The target is a bacterial methyltransferase, or possibly one domain of it, and the binder is a 112-residue nanobody. The site combines a helix near the target's N-terminus, the loop that follows it, and a neighbouring patch rich in charged side chains.

Target sequence: MGSDSLYQAIWAVVATVPPGWVTTYGEVARRLERCGSRQVGYALSALEAGSDIPWHRVVNRLGEISPRSQGDDHHQRERLEEEGVLFDGRGRIDLERYRWELGWESGRGERR

Starting nanobody: EVQLVESGGGLVQAGGSLRLSCVASGIGPNLNVAAWYRQPPGNERDWVATIVGGYEVYADSVKGRFTVSRDNAKNTLYLQMNSLEPEDTATYYCWDERNKIWGQGTLVTVSS

Here is the predicted structure of the unmutated complex.
Amino acid sequence: MGSDSLYQAIWAVVATVPPGWVTTYGEVARRLERCGSRQVGYALSALEAGSDIPWHRVVNRLGEISPRSQGDDHHQRERLEEEGVLFDGRGRIDLERYRWELGWESGRGERR
Amino acid sequence: EVQLVESGGGLVQAGGSLRLSCVASGIGPNLNVAAWYRQPPGNERDWVATIVGGYEVYADSVKGRFTVSRDNAKNTLYLQMNSLEPEDTATYYCWDERNKIWGQGTLVTVSS
Repeated sequence: MGSDSLYQAIWAVVATVPPGWVTTYGEVARRLERCGSRQVGYALSALEAGSDIPWHRVVNRLGEISPRSQGDDHHQRERLEEEGVLFDGRGRIDLERYRWELGWESGRGERR
Repeated sequence: EVQLVESGGGLVQAGGSLRLSCVASGIGPNLNVAAWYRQPPGNERDWVATIVGGYEVYADSVKGRFTVSRDNAKNTLYLQMNSLEPEDTATYYCWDERNKIWGQGTLVTVSS
């Protein structure tokens, strides 16, 4: 088991991403080494409305926001723009500029 | 309007301990998803620890030495720092995700 523990771990890793930065589903999964990108997506989808977890800072490997819901109450792009994240003409975020490095290497804090 | 005030910083010898506090004031939920960051002199702000629903995540450089905790009744986030090293010298900031605010910081200086 440990499904509840896994979701909590995913949420906590996402919460380490500061405003103005993004990460990807794959990077969160790699940081944990016990889930895949799909499971990260499931955990973020399980968040209650009004959650303080900054799920909006998680994008796909192309720098695109999730097509999950298009309702006004999701506002992923707007929240990122308010934090200073810019989108290009194709709706993508420049990951070279905005990707937060999730440090997890034992003893060194370097990303892999 | 929420404000965060850190305290507890100071000068300490290597191997010593300090306990930092971050008190949130103002109306509404605060510090539900919260973190400590630090900025060493002349360097960028680095992530230290995050707490979400009682789940704690630590940067590799502080794991085993620092403990983040929260007292909801006092609207206070704590960072217990043990086995301090000169490399821990920094201004420490707390962050409240819901209100998107930083504290003003508290300076920790660890002498060798």

Residues are numbered sequentially along each chain, not by an antibody scheme. All structures and outcomes here are computed, so they are plausible forecasts that no experiment has checked.

At the start, the nanobody's CDR2 lies against target Q8, A9, A12, A15 and I53, while its framework meets target T16, P18 and W100. CDR1 touches target D52, and CDR3 reaches target P19, D52, P54, R57 and E83. Each candidate is made from the best design so far, the incumbent, and compared with it. Mutations always refer to the nanobody.

What happens with T50L/E97N, one mutation in CDR2 and one in CDR3? Predicted affinity is far lower. In the incumbent, T50 rests on target A15, while E97 lies against target P54 and forms a salt bridge with target R57. The candidate has no reliable placement on the target. Leucine adds bulk and asparagine removes a charge, and either could be responsible.

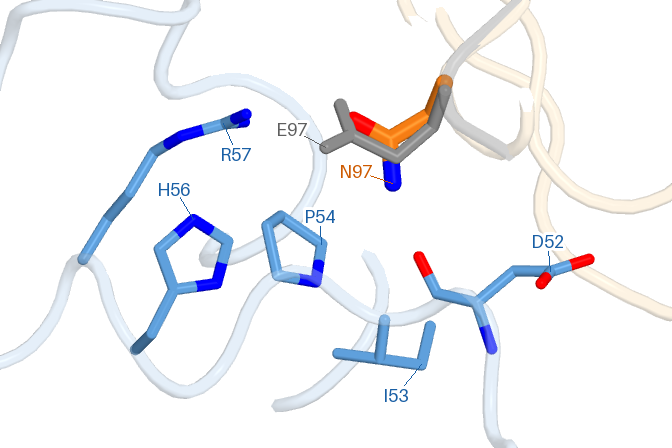
E97N laid onto the earlier design's pose near target P54 and R57, with the old side chain gray, the new one orange and target residues blue. Only one of the repeated predictions is pictured each time, with dashes for its possible hydrogen bonds; the discussion ignores those that don't recur across predictions.

How does Y55W/Y58E, both in CDR2, compare? It scores level with the incumbent, which stays. Nanobody Y55 spreads over target Q8, A9 and A12, whereas tryptophan concentrates on Q8 and hydrogen-bonds to it. Nanobody V57 also loses its contact with target A12, so the new bond may just offset lost packing. Y58 only grazes target R31, and its replacement finds no lasting partner.

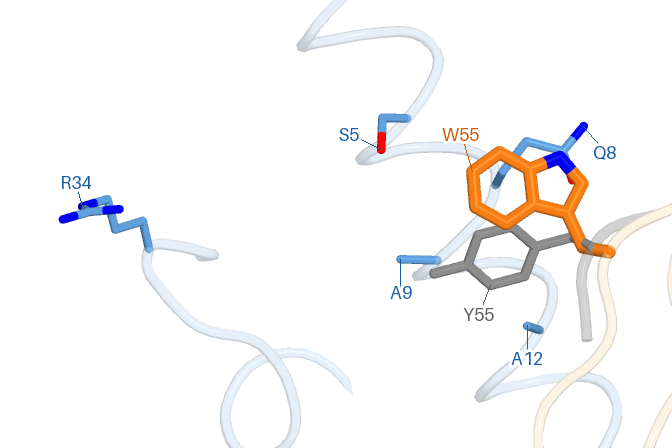
Y55W beside target Q8, A9 and A12.

What about N32R in CDR1 together with Y55F? Predicted affinity is essentially unchanged, and neither mutation is kept. N32 hydrogen-bonds to target D52, but arginine only brushes it, despite their opposite charges. Phenylalanine at 55 still covers target A9 and A12, which suggests that the ring matters more than the tyrosine hydroxyl.

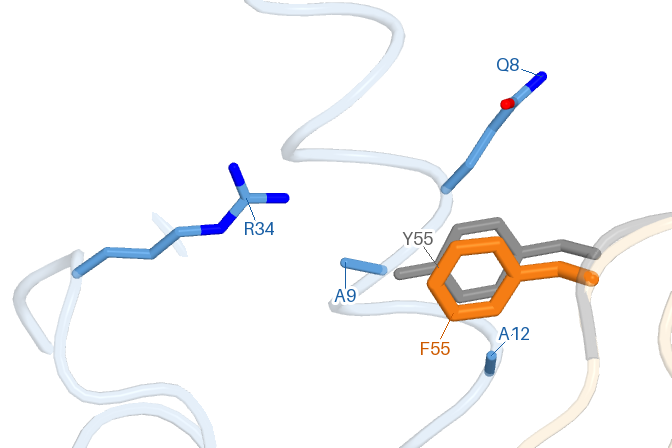
Y55F with target Q8, A9 and A12.

What does E97K do on its own? It is predicted to destabilize the complex severely, leaving no dependable binding arrangement. Lysine puts a positive charge where glutamate paired with target R57, so attraction probably becomes repulsion. The nearby acidic target E83 might have seemed a partner for lysine, but it evidently offers no rescue.

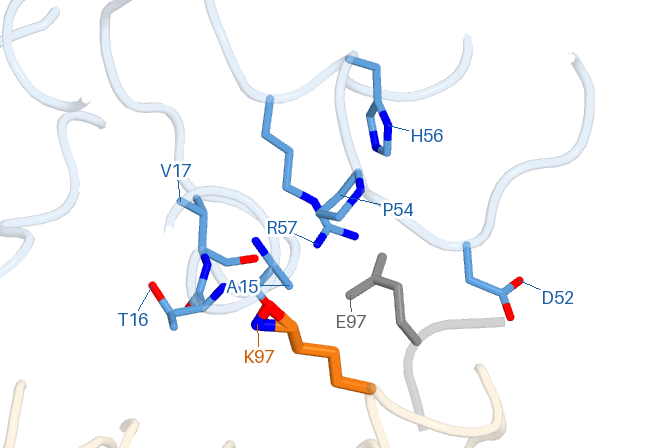
E97K near target P54, H56 and R57.

How does the design respond to Y58I/R98P? It is predicted to bind about as well as before, so the incumbent remains. Isoleucine at 58 skims target R31 just as tyrosine did. In CDR3, proline keeps the packing of R98 against target D52 but cannot form its salt bridge, and nanobody N32 loses its hydrogen bond to D52. These polar links appear dispensable here.

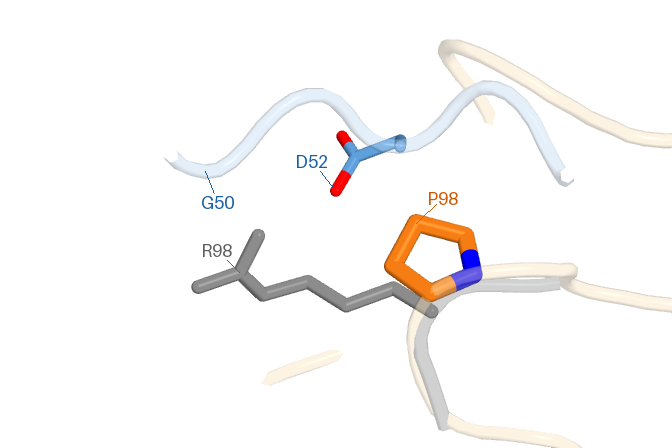
R98P next to target G50 and D52.

And if the CDR3 neighbours change together, as E97H/R98N? This candidate is far inferior by the score and has no trustworthy pose. The mutations remove the charges that paired with target R57 and D52. Since the previous candidate managed without the D52 salt bridge, the loss of E97 is the likelier cause, though the pair cannot prove it.

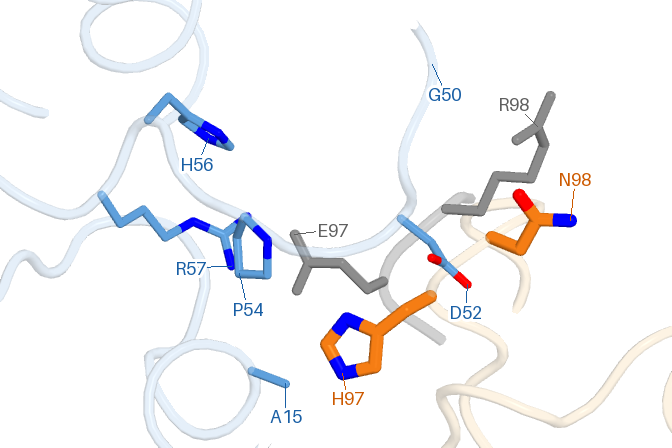
E97H/R98N with target D52, P54 and R57.

What follows from V52E/V57N in CDR2? The nanobody is predicted to bind much worse, and no convincing complex emerges. Both valines lie on target A12, and nanobody V52 also meets target I53. Pressing a charge and an amide against these nonpolar side chains would probably cost them their water without supplying partners, although their separate effects are unknown.

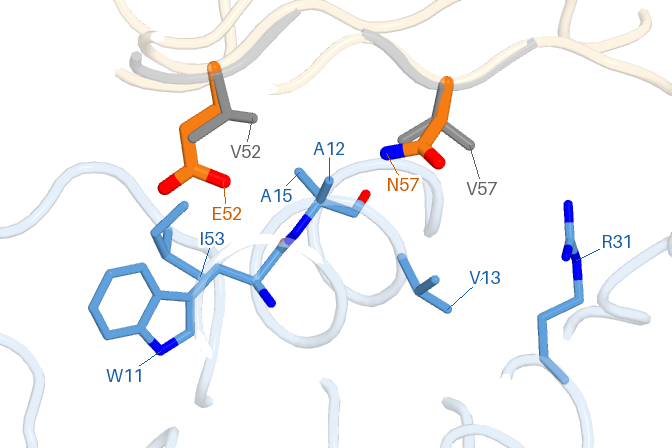
V52E/V57N laid onto the earlier design's pose, near target A12, V13 and I53.

Where does R98H/K100R, both in CDR3, leave the design? Predicted affinity is higher, and this candidate becomes the incumbent. Histidine at 98 still packs against target D52, with a hydrogen bond replacing the salt bridge, while nanobody N32 loses its own bond to D52. K100 paired with target E83 but sat near the positive target R57 and R79. Arginine gives up that pairing and stays close only to R79. Reduced repulsion may help, but neither mutation can take the credit alone.

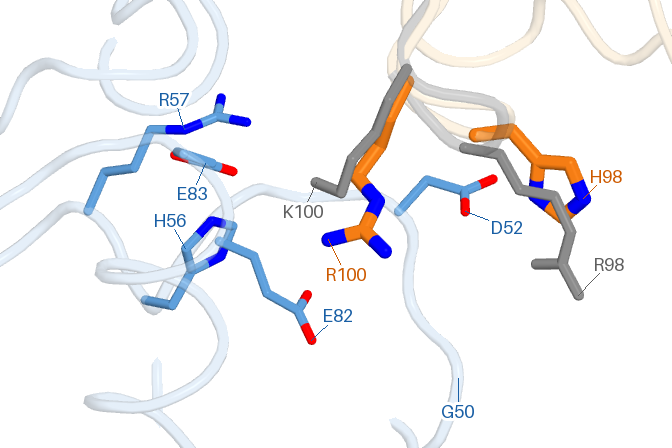
R98H/K100R among target D52, R57, E82 and E83.

How do the conservative mutations Y55F/E97D fare? They score far below the new incumbent. Aspartate keeps the salt bridge to target R57 but no longer lies on target P54, and phenylalanine retains only target Q8. The nanobody shifts, so framework Y37 loses its hydrogen bond to the target T16 backbone and framework W102 leaves target P19. Because Y55F was tolerated earlier, the shorter acid is the main suspect: position 97 seems to need reach as well as charge.

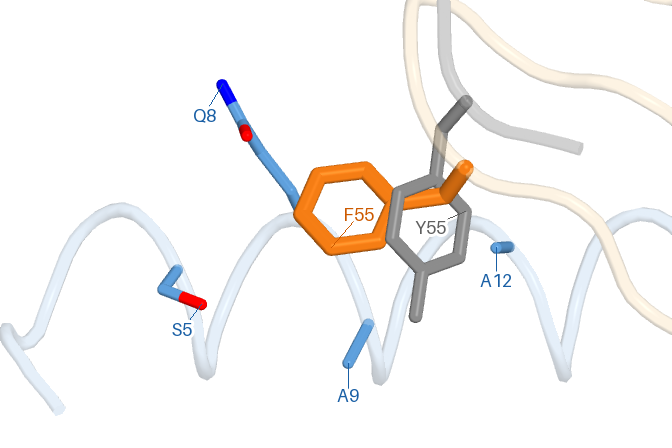
Y55F beside target Q8, A9 and A12.

What is the effect of Y58A alone? Predicted affinity hardly moves, and the mutation is not carried forward. Tyrosine has no persistent target contact in the incumbent, and alanine only just reaches target W104. Together with the glutamate and isoleucine seen earlier, this suggests that position 58 contributes little.

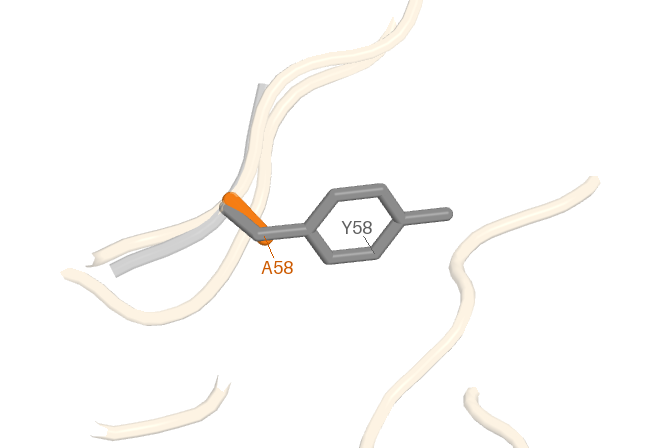
Y58A, with no target residue close enough to be drawn.

What if the pair is Y55F/E97L? It is predicted to destabilize the complex greatly, and the candidate has no credible placement. Leucine could in principle pack on target P54 as glutamate does, but it offers target R57 no countercharge. Y55F, on the target helix, again complicates the reading, yet the result fits a need for glutamate at 97.

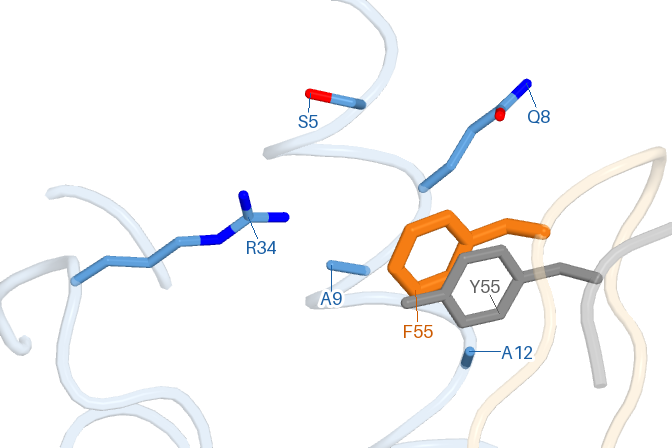
Y55F near target Q8, A9, A12 and R34.

How does N30D in CDR1 combine with T50N? The candidate is inferior by the score. N30 has only marginal contact with target D52, and aspartate brings a like charge close to it. T50 packs on target A15, while asparagine, lacking threonine's methyl group, only grazes target A12, A15 and T16. Nanobody V33 gains a contact with target I53, but that apparently does not make up for the repulsion, the looser packing, or both.

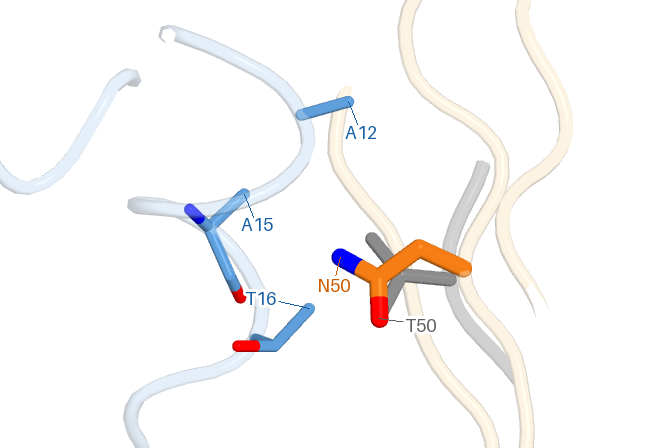
T50N facing target A12, A15 and T16.

What comes of G54D/A59G in CDR2? This candidate is predicted to bind better and takes over as the incumbent, retaining R98H/K100R. Neither position holds a steady contact with the target before or after, so the contacts do not explain the gain. Removing one glycine and adding another could alter the shapes the loop prefers, but that is conjecture.

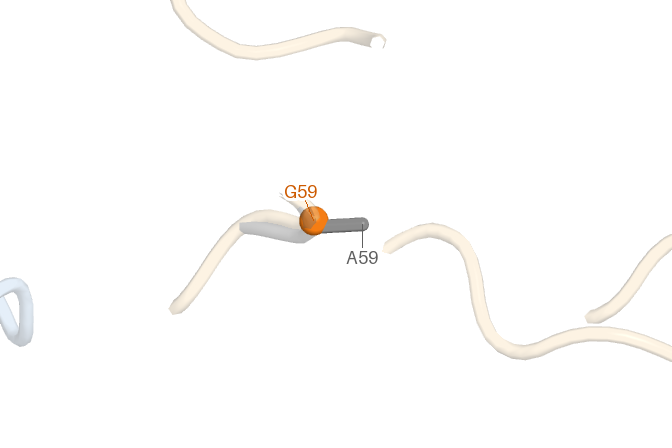
A59G, with no target residue near enough to be shown.

What does the single mutation V57D bring? Predicted affinity is much lower. In this incumbent, nanobody V57 packs against target A12 and W104. Aspartate exchanges those contacts for a salt bridge with target R31. An ion pair exposed to water often yields little, and here it seems a poor substitute for nonpolar packing.

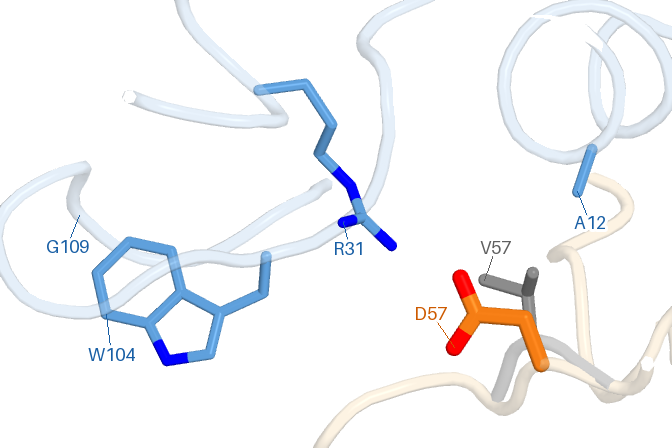
V57D with target A12, R31 and W104.

And V57I at the same position? It is predicted to stabilize the complex and becomes the incumbent. Isoleucine keeps the contact with target A12 and reaches target V13, although both it and nanobody D60 are now out of contact with target W104. The extra carbon probably fills the nonpolar surface of the helix more fully, and this time the gain belongs to one mutation.

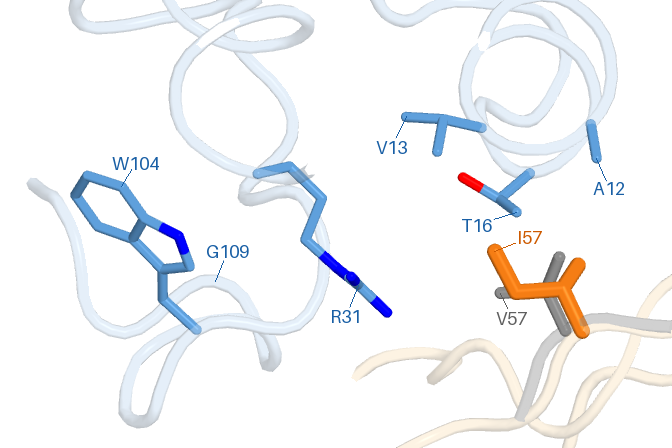
V57I near target A12, V13 and W104.

How does H98Y in CDR3 compare? It scores below the incumbent. Tyrosine still lies against target D52 but lacks histidine's hydrogen bond. Nanobody R100, which by now forms a salt bridge with target E82, loses that link and comes close to the like-charged target R57. Since proline was tolerated at 98 without a hydrogen bond, the larger ring's disturbance of R100 may matter as much as the missing bond.

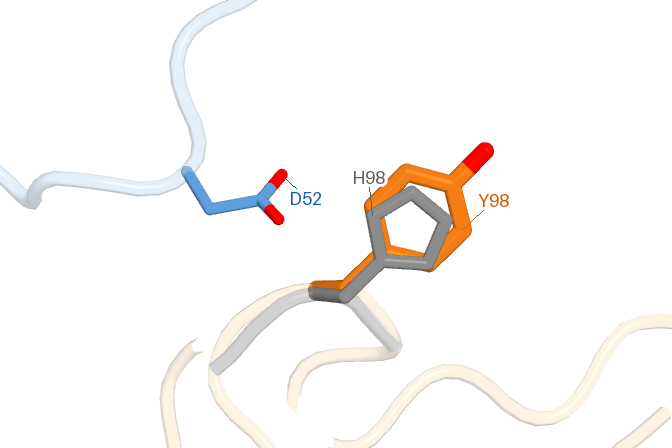
H98Y beside target D52.

What happens with Y55D/I57S in CDR2? The candidate is predicted to bind far worse. Y55 covers target Q8, A9 and A12, but aspartate keeps no stable contact. Nanobody I57 packs on target A12 and V13, while serine scarcely reaches A12. The pose moves, and nanobody V52 comes off A12 too. Small polar side chains apparently cannot cover this helix, though the blame cannot be divided between them.

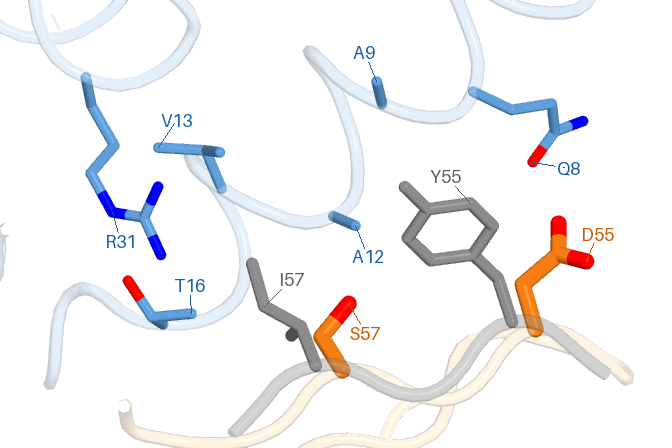
Y55D/I57S along target Q8, A9, A12 and V13.

The best design overall carries G54D/V57I/A59G/R98H/K100R. Its predicted affinity is far higher than that of the starting nanobody, and its interface is modelled with confidence.

Final nanobody: EVQLVESGGGLVQAGGSLRLSCVASGIGPNLNVAAWYRQPPGNERDWVATIVGDYEIYGDSVKGRFTVSRDNAKNTLYLQMNSLEPEDTATYYCWDEHNRIWGQGTLVTVSS

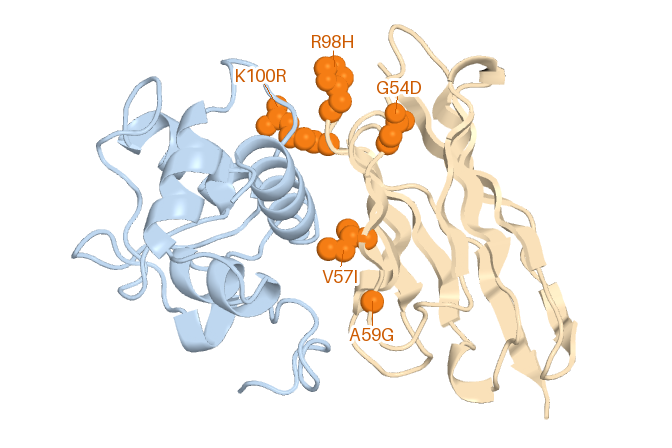
The whole final complex, with the target pale blue, the nanobody pale orange and the side chains that differ from the start as orange spheres.

The predictions favor a binder that covers the target helix with nonpolar side chains: an aromatic ring at 55 over target Q8, A9 and A12, valine at 52 on target A12 and I53, isoleucine at 57 on target A12 and V13, and threonine at 50 on target A15. Along the adjoining target loop, nanobody Y37, W47, W95 and W102 meet target T16, P18 and P19, although none of these nanobody positions was varied.

On the charged patch, the strongest preference is for glutamate at 97, which both rests on target P54 and pairs with target R57. Histidine at 98 against target D52 and arginine at 100 near target E82 are favored as a pair. So are D54 and G59 in the nanobody, for reasons the contacts leave open, while position 58 is permissive.

The predictions argue against replacing E97, even with aspartate, and against charged or small polar residues in place of the nonpolar side chains on the helix, even when a salt bridge results. They also disfavor tyrosine at 98 and, less certainly, an acid at 30 beside target D52.